The target is putative gland protein G7E05 from Heterodera.

Target sequence: MYKFLFFPHFCILIKAISGLHCWNSNMILLSEMPEKGSVTVHQCPSGHQCVTANCWLGVGNYIVQKCVPDQPGARNYCKDFNNICQMGFFGMPIHCSSCKGDLCNEARN

Starting antibody Fv, with each chain numbered sequentially: VH: EVQLVQSGAEVKKPGASVKVSCEASGYTFADYFINWVRQATGQGPEWMGWMFFYLELEGYAQKFQGRVTLTGDTSISTAYMELSSLRSEDTAVYYCARTDYEDDKIILNLLGLWGRGTLVTVSS VL: DIVMTQSPSILSASVGDRVTITCRASQTNTNTLAWYQQKPAEAPKLLIYKASTLQSGVPSRFSGSGSGTEFTLTISSLQPDDFGIYYCQQFYGPIYNFGQGTKVEIK

Computed backbone of the complex, before any changes:
């Protein structure tokens, strides 16, 4: 009973989701939640991964979710983002991480 | 020679869009924030937003959120500002300006290098 | 909202005068106060940053002081090249705010 639904449907679903997809946002937020319609889904180019980053500015958050190139690598992206947050914006880095699963980069507080 | 070269003056009707370009030379384009600032006659400067191409980051002033789009092409070291749904009060000189660093390391959060400006006139 | 207010709006002065321009922020800022000079039909030019640090190439007759919400720009002996409009600017990360300007004109 599940042979057709179990295997062919899984294969079809995998093929229908080609390429990495990431949440996409880039917002200065005065609230703790992204505005409706400010978060979208982007299909990433080959050789990319997802990032989620959060910088606390004292009066709100700077939230970034996007596809980024594997080079210079996710570790370097987050290091540089956190440096910009702390030294450039005088903020507090809350979170920055990368991941390679579809829509893996949810915003974090 | 470090400089920012902007596109020429534009005349637009209300409801139209305008796209102003800013070509950088003499430095590594992606490593610096590019800001957009406008100034209406007899008014102080008004910050619109910035782009940072190295991390592909952008920030917009609340007033312009949803009407301004900042983009660029790092292969030709050029930043673009597009403003949509133009109104007569959008008539201004539009500047691009680069954020400065102290000792090539410390972001100063100030604008030391400016383009000459692009006059955008919105009239019916 | 963060508002920068300058005073005076217009300052009439003679060559050789000592002039002082004041900038008031509506909120305490991150000590990123800058001063700019603008001549007719030109972009603003950076004079002072971090409230009191003189930009390279700016004459020593310019000085800045202040902290918190009150800042001043002083020109110790006004020269003909100093007539123009002066703006203060703060950065309240990642937001830039400018004052409305102070015009320094010939008396």
């Amino acid at each position: 009973m599940y042979k057709f639904l179990f295997f062919p449907h899984f294969c079809i679903l995998i093929k229908a989701i080609s390429g990495l997809h990431c949440w996409n946002s880039n917002m200065i937020l005065l609230s703790e939640m992204p505005e409706k319609g400010s978060v979208t889904v982007h299909q990433c180019p080959s050789g990319h991964q997802c990032v989620t980053a959060n910088c606390w500015l004292g009066v709100g958050n700077y939230i970034v979710q996007k596809c980024v190139p594997d080079q210079p690598g996710a570790r370097n992206y987050c290091k540089d983002f956190n440096n910009i947050c702390q030294m450039g914006f005088f903020g507090m880095p809350i979170h920055c991480s990368s991941c390679k699963g579809d829509l893996c980069n949810e915003a974090r507080n | 020679e470090v400089q920012l070269v902007q596109s020429g003056a534009e005349v637009k009707k209300p409801g139209a869009s305008v796209k102003v370009s800013c070509e950088a030379s003499g430095y590594t384009f992606a490593d610096y924030f590019i800001n957009w600032v406008r100034q209406a006659t007899g008014q102080g400067p008004e910050w619109m937003g910035w782009m940072f191409f190295y991390l592909e980051l952008e920030g917009y002033a609340q007033k312009f959120q949803g009407r301004v789009t900042l983009t660029g092409d790092t292969s030709i070291s050029t930043a673009y500002m597009e403003l949509s749904s133009l109104r007569s009060e959008d008539t201004a000189v539009y500047y691009c300006a680069r954020t400065d660093y102290e000792d090539d390391k410390i972001i100063l959060n100030l604008l030391g290098l400016w383009g000459r400006g692009t006059l955008v006139t919105v009239s019916s | 909202d963060i508002v920068m207010t300058q005073s005076p709006s217009i300052l009439s002065a003679s060559v050789g005068d000592r002039v002082t321009i004041t900038c008031r922020a509506s909120q305490t800022n991150t000590n990123t106060l800058a001063w700019y000079q603008q001549k007719p039909a030109e972009a603003p030019k950076l004079l002072i940053y971090k409230a009191s640090t003189l930009q390279s190439g700016v004459p020593s007759r310019f000085s800045g002081s202040g902290s918190g919400t009150e800042f001043t720009l002083t020109i110790s002996s006004l020269q003909p090249d100093d007539f123009g409009i002066y703006y203060c600017q703060q950065f309240y990360g990642p937001i830039y705010n400018f004052g409305q300007g102070t015009k320094v004109e010939i008396k």

All structures and outcomes described here are predictions from a structural model, and none has been checked by experiment.

In the first trial, the binder bearing heavy Trp50Tyr/Leu57Phe is predicted to fall far short of the starting design. Originally, heavy Trp50 rests against target Tyr62 and Phe89, while heavy Leu57, also in CDR-H2, sits among target Tyr62, Val64 and Phe81. The variant cannot be placed reliably on the target, so its contacts are unknown. Both new side chains are aromatic, which suggests that this hydrophobic patch needs a particular shape as well as a nonpolar partner. The starting design remains the current lead.

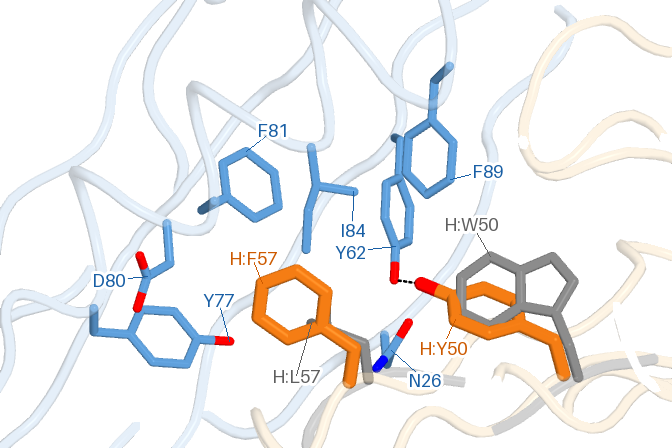
Heavy Trp50Tyr/Leu57Phe is shown near target Tyr62, Phe81 and Phe89, with old side chains gray, new ones orange and target residues blue. Only one of the repeated predictions is pictured each time, with dashes for its possible hydrogen bonds; the text counts only contacts that most of the models share.

Against the target, the heavy Leu57Thr/light Gly93Phe form is expected to perform far worse than the current lead. Threonine offers less hydrophobic surface than leucine, and phenylalanine adds a ring in CDR-L3 where glycine only grazes target Leu57 and Phe89. Either could spoil the fit, but there is no trustworthy bound structure to consult.

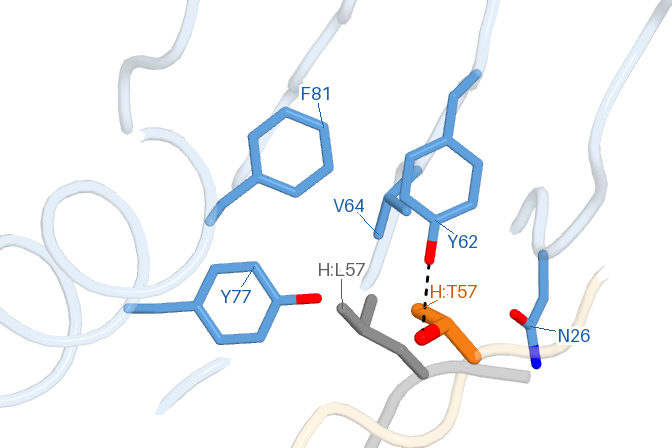
Heavy Leu57Thr is shown with target Tyr62, Val64 and Phe81.

The next trial evaluates heavy Phe33Val/light Gly93Tyr, and predicted binding is much weaker. In CDR-H1, heavy Phe33 lies against target Ile84 and Phe89, whereas valine holds neither. The new tyrosine does meet target Ile28, Leu57 and Phe89, but heavy Trp50, heavy Glu58 and light Pro94 lose their packing against target Tyr62, Asn26 and Leu57, respectively. A large ring may be making its contacts at its neighbours' expense.

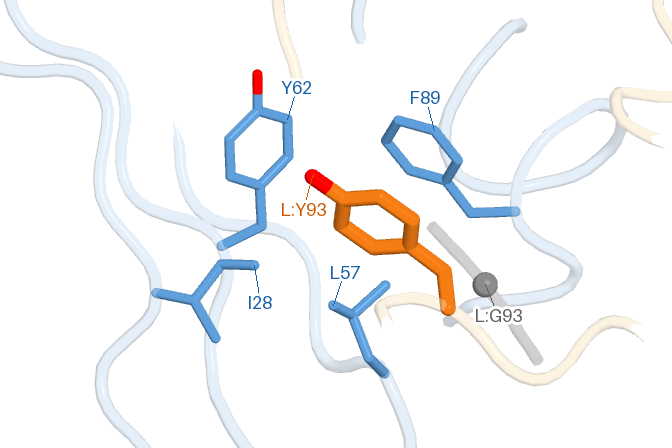
Light Gly93Tyr is shown with target Ile28, Leu57, Tyr62 and Phe89.

Following heavy Tyr54Lys/Asn109His, the modelled complex shows improved binding. Heavy Tyr54 in CDR-H2 packs against and hydrogen-bonds to target Asp80. Lysine only brushes that residue, though its positive charge plausibly suits the carboxylate. In CDR-H3, the hydrogen bond from heavy Asn109 to the backbone of target Gly88 gives way to histidine packing against target Phe90, and elsewhere heavy Leu55 picks up target Ile84. Neither replacement can be credited alone, and both are carried forward in the current lead.

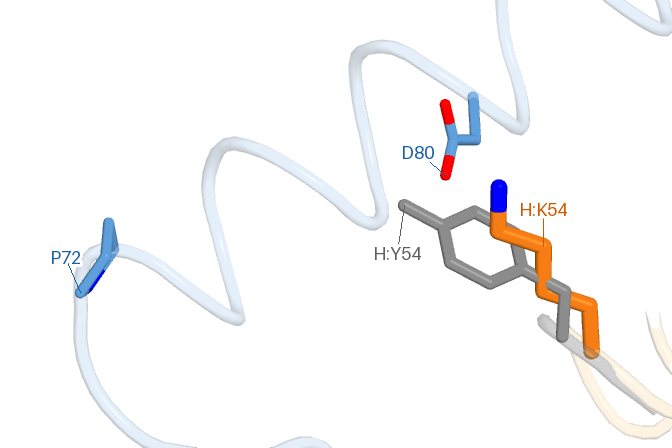
Heavy Tyr54Lys is shown with target Pro72 and Asp80.

What heavy Trp50Leu/Asp104Thr does to predicted binding is weaken it sharply. Leucine keeps neither of the tryptophan's contacts with target Tyr62 and Phe89, probably because it lacks the reach of the broad indole ring. Threonine gives up only a faint contact between CDR-H3 and target Asn83. Heavy Glu56 also loses a backbone hydrogen bond to target Asn26.

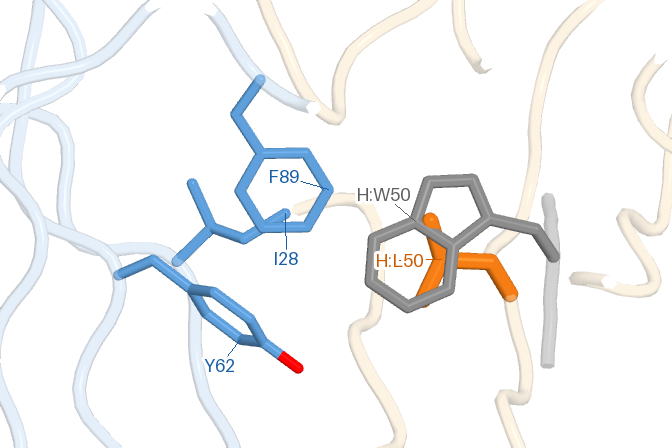
Heavy Trp50Leu is shown with target Ile28, Tyr62 and Phe89.

The prediction for heavy Asp104Gly/light Pro94Phe places it far below the current lead. Light Pro94 in CDR-L3 touches target Leu57 and Phe89, and phenylalanine extends this to target Ile28 and Tyr62. Glycine drops the faint contact with target Asn83, while heavy Lys105 gains target Met87. However, light Phe91 leaves target Phe89, heavy Leu55 leaves target Ile84, and heavy Glu56 loses its bond to target Asn26. The bulkier ring, or extra flexibility in either loop, may unsettle the wider fit.

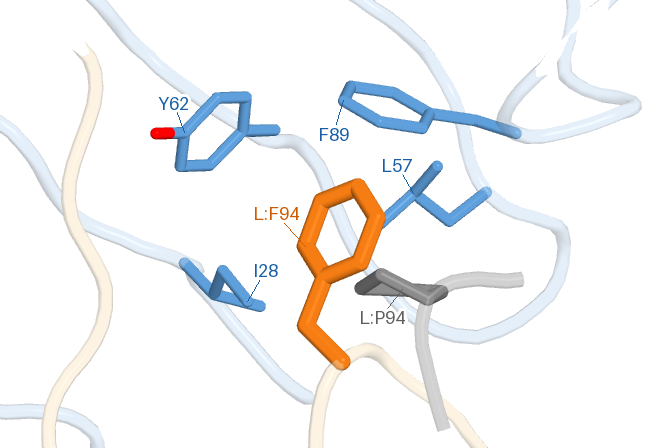
Light Pro94Phe is shown with target Ile28, Leu57, Tyr62 and Phe89.

The binder bearing heavy Leu57Glu/light Phe91His is predicted to underperform the current lead by a wide margin. Before the change, heavy Leu57 covers target Tyr62 and Val64, and light Phe91 in CDR-L3 lies against target Phe89 and Phe90. No dependable binding arrangement emerges afterwards. A likely cost is burying charged or polar groups against largely nonpolar surfaces.

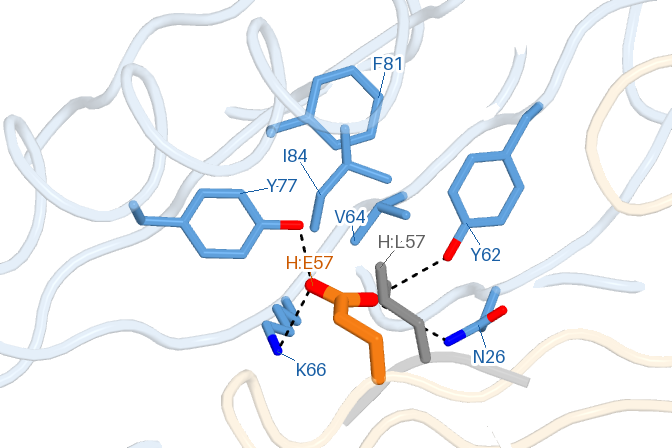
Heavy Leu57Glu is shown with target Tyr62, Val64, Lys66 and Phe81.

Against the target, the heavy Glu56Ile/Leu108Phe form is computed to do worse than the current lead. Isoleucine in CDR-H2 makes backbone hydrogen bonds to target Asn26 and Lys66 but cannot keep the glutamate's salt bridge to that lysine. In CDR-H3, phenylalanine covers target Gly88 and Phe89 as leucine does. Elsewhere, heavy Phe33, heavy Leu55 and light Phe91 lose target Phe89, Ile84 and Phe90, respectively, so both the missing charge and the added bulk may matter.

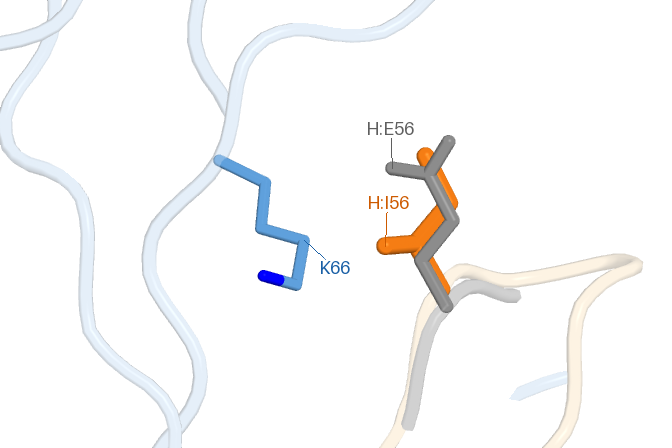
Heavy Glu56Ile is shown with target Lys66.

Heavy Phe33His/Leu108Val is evaluated next, and this binder is expected to bind much more weakly. Both original residues press against target Phe89. Histidine now merely skims target Ile84, and valine makes no lasting contact. Heavy Leu55 gains a backbone hydrogen bond to target Lys66, but heavy Leu57 loses target Tyr62 and heavy Glu56 loses target Asn26. Uncovering target Phe89 is a plausible cause of the decline.

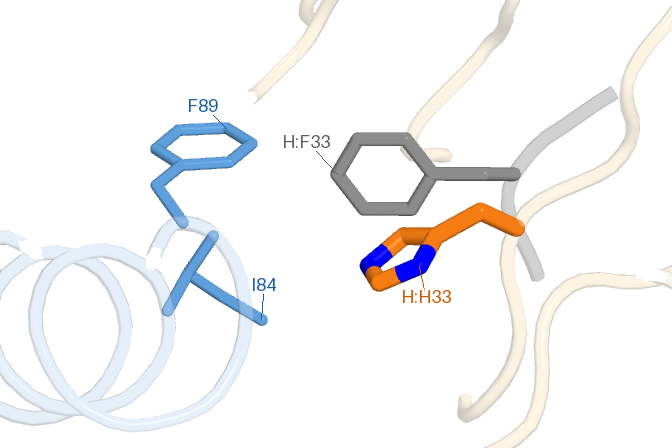
Heavy Phe33His is shown with target Ile84 and Phe89.

Following heavy Glu56Arg/Leu57Pro, predicted binding is severely impaired. The variant's position on the target is uncertain, so we can reason only from the old contacts. Arginine puts a positive charge where glutamate pairs with target Lys66. Proline removes the leucine that covers target Tyr62 and Val64, and may also distort the CDR-H2 backbone.

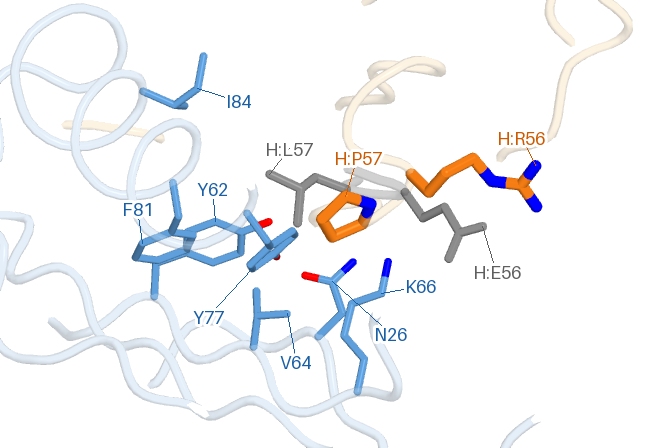
Heavy Glu56Arg/Leu57Pro is shown with target Asn26, Tyr62, Val64 and Lys66.

The computed effect of heavy Trp50Leu/light Asn31Ile is to weaken binding. Leucine again fails to engage target Tyr62 and Phe89, while isoleucine in CDR-L1 loses the asparagine's glancing contact with target Phe90. Heavy Trp50Leu has now fared poorly with two different partners, which points toward the tryptophan without isolating it.

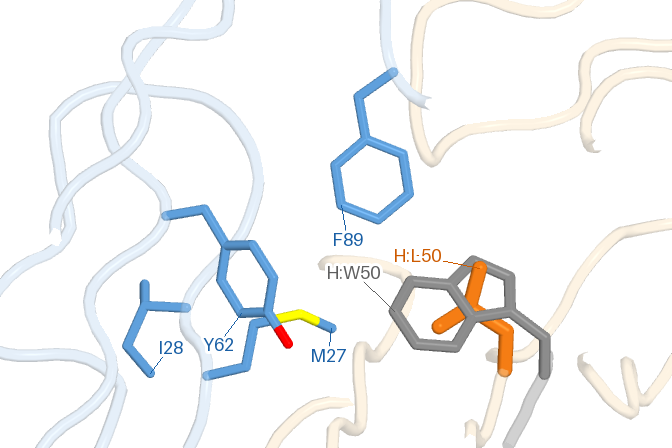
Heavy Trp50Leu is shown with target Met27, Ile28, Tyr62 and Phe89.

Modelling places heavy Leu57Phe/Tyr101Ile far below the current lead. Phenylalanine keeps the leucine's contacts with target Tyr62 and Val64 and adds target Tyr77, Phe81 and Ile84. Yet heavy Phe33 loses target Phe89, and heavy Glu56 loses its bond to target Asn26. Heavy position 101 in CDR-H3 has no stable target contact either way. The larger ring may shift the surrounding interface, although an indirect effect through CDR-H3 remains possible.

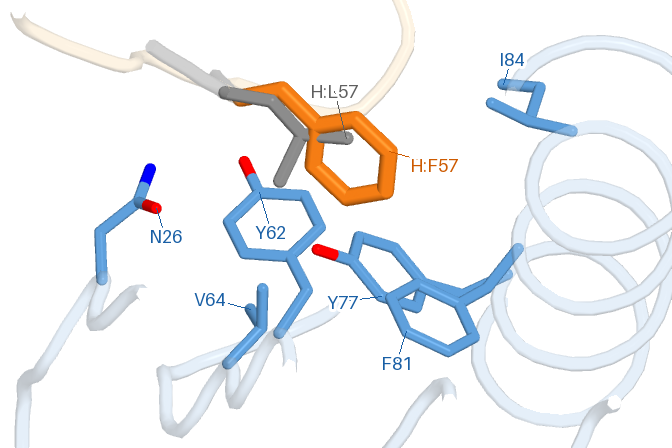
Heavy Leu57Phe is shown with target Tyr62, Val64, Tyr77, Phe81 and Ile84.

The binder bearing heavy Asp104Ala/light Asn31Thr is predicted to perform much like the current lead, which is retained. Only marginal contacts with target Asn83 and Phe90 disappear. This tolerance suggests that the earlier losses involving these positions owe more to the accompanying heavy Trp50Leu or light Pro94Phe, though the side chains tried here differ.

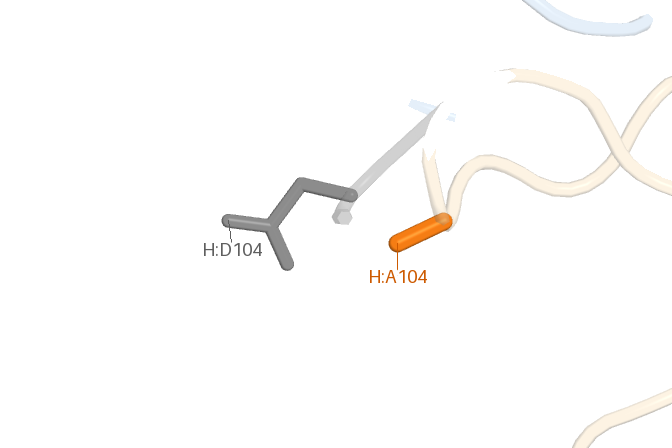
Heavy Asp104Ala is shown with the old binder laid onto the new pose and no target residue near enough to draw.

Against the target, the heavy Tyr101Val/Leu108Ile form is expected to be on a par with the current lead, and it is not carried forward. Heavy position 101 still does not engage the target, and isoleucine preserves the leucine's packing against target Gly88 and Phe89. Since heavy Tyr101 appears replaceable, heavy Leu57Phe becomes the likelier cause of the loss when those two positions change together.

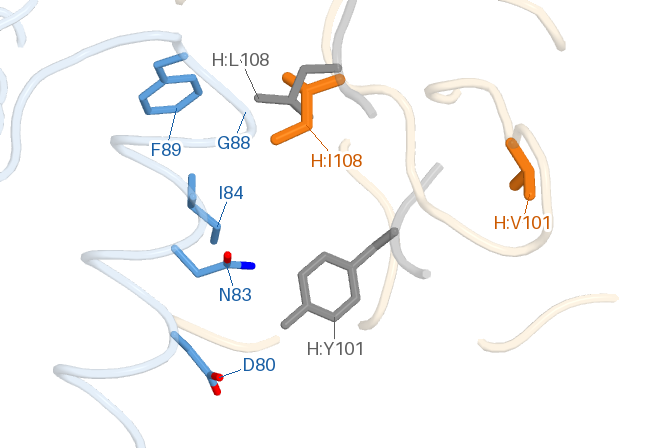
Heavy Tyr101Val/Leu108Ile is shown with target Ile84, Gly88 and Phe89.

The next trial evaluates light Gly93Ala/Ile95Arg, and this binder is predicted to bind more strongly than the current lead. Alanine turns the glycine's slight touch on target Phe89 into packing, and arginine forms a salt bridge with target Glu35 where isoleucine has no lasting contact. Heavy Lys105 gains target Met87, while heavy Leu55 loses target Ile84 and heavy Glu56 loses both its bond to target Asn26 and its salt bridge to target Lys66. A methyl group may fit where the earlier rings are too large, and the new charge pair may help, but their shares cannot be separated. Both replacements join the current lead.

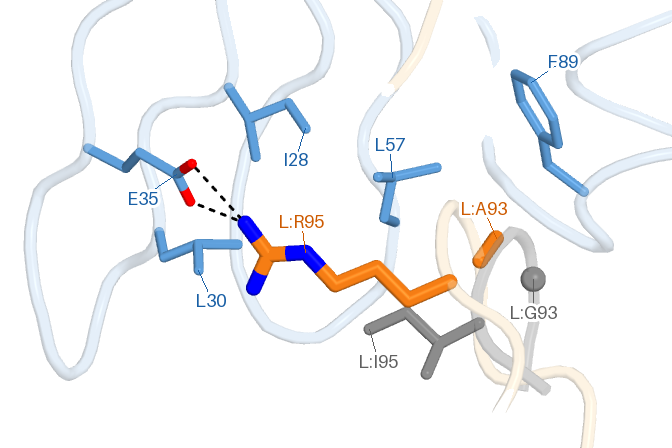
Light Gly93Ala/Ile95Arg is shown with target Glu35, Leu57 and Phe89.

Following heavy Ile106Asn/His109Met, the modelled complex shows essentially unchanged binding. Heavy Ile106 in CDR-H3 only grazes target Ile84, Met87 and Gly88, and asparagine grazes just the methionine. Heavy His109 by now only brushes target Phe90, whereas its replacement settles against target Gly88 and Phe89. Light Asn31 gains target Phe90, but heavy Leu57, Lys105 and Leu108 lose target Phe81, Met87 and Gly88, respectively. Gains and losses appear to cancel, and the current lead stays.

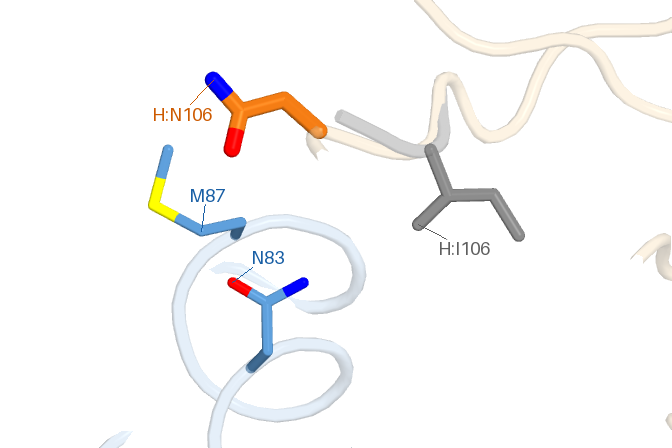
Heavy Ile106Asn is shown with target Asn83 and Met87, with the old binder laid onto the new pose.

The best design overall carries heavy Tyr54Lys/Asn109His and light Gly93Ala/Ile95Arg. It is predicted to bind better than the start, and its interface is modelled with confidence.

Final sequence: VH: EVQLVQSGAEVKKPGASVKVSCEASGYTFADYFINWVRQATGQGPEWMGWMFFKLELEGYAQKFQGRVTLTGDTSISTAYMELSSLRSEDTAVYYCARTDYEDDKIILHLLGLWGRGTLVTVSS VL: DIVMTQSPSILSASVGDRVTITCRASQTNTNTLAWYQQKPAEAPKLLIYKASTLQSGVPSRFSGSGSGTEFTLTISSLQPDDFGIYYCQQFYAPRYNFGQGTKVEIK

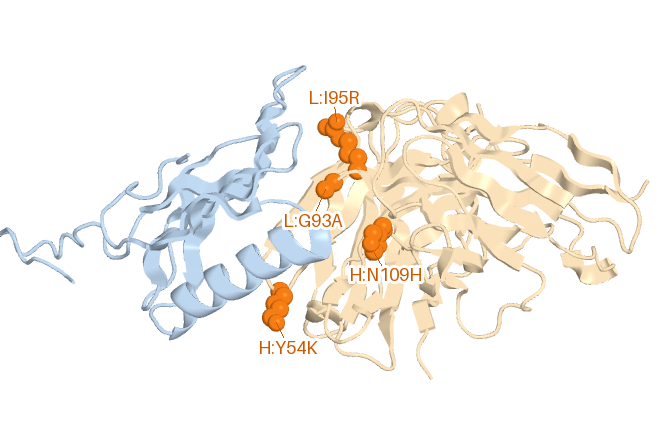
The whole final complex is shown with the target pale blue, the binder pale orange and side chains that differ from the start as orange spheres.

For this target, the predictions favor a closely fitted hydrophobic surround for target Phe89: aromatic rings at heavy Phe33, heavy Trp50 and light Phe91, leucine or isoleucine at heavy position 108, and a small residue such as alanine at light position 93. Beside it, they favor light Pro94 against target Ile28 and Leu57, and heavy Leu57 against target Tyr62, Val64 and Phe81. Heavy Leu55, Glu56 and Glu58 support that patch with backbone hydrogen bonds.

Around this core, the predictions favor complementary charges. In the final model, heavy Lys54 pairs with target Asp80 and light Arg95 with target Glu35, although neither is tested alone. Heavy positions 101, 104, 106 and 109 and light position 31 appear to allow some variation.

The predictions argue against shrinking the core aromatics, putting aromatic rings at light positions 93 or 94, removing the negative charge at heavy position 56, or exchanging heavy Leu57 for a bulkier, polar, charged or backbone-constraining residue. Each of these warnings rests on paired replacements. A larger side chain that gains contacts of its own should always be judged alongside what the rest of the interface loses.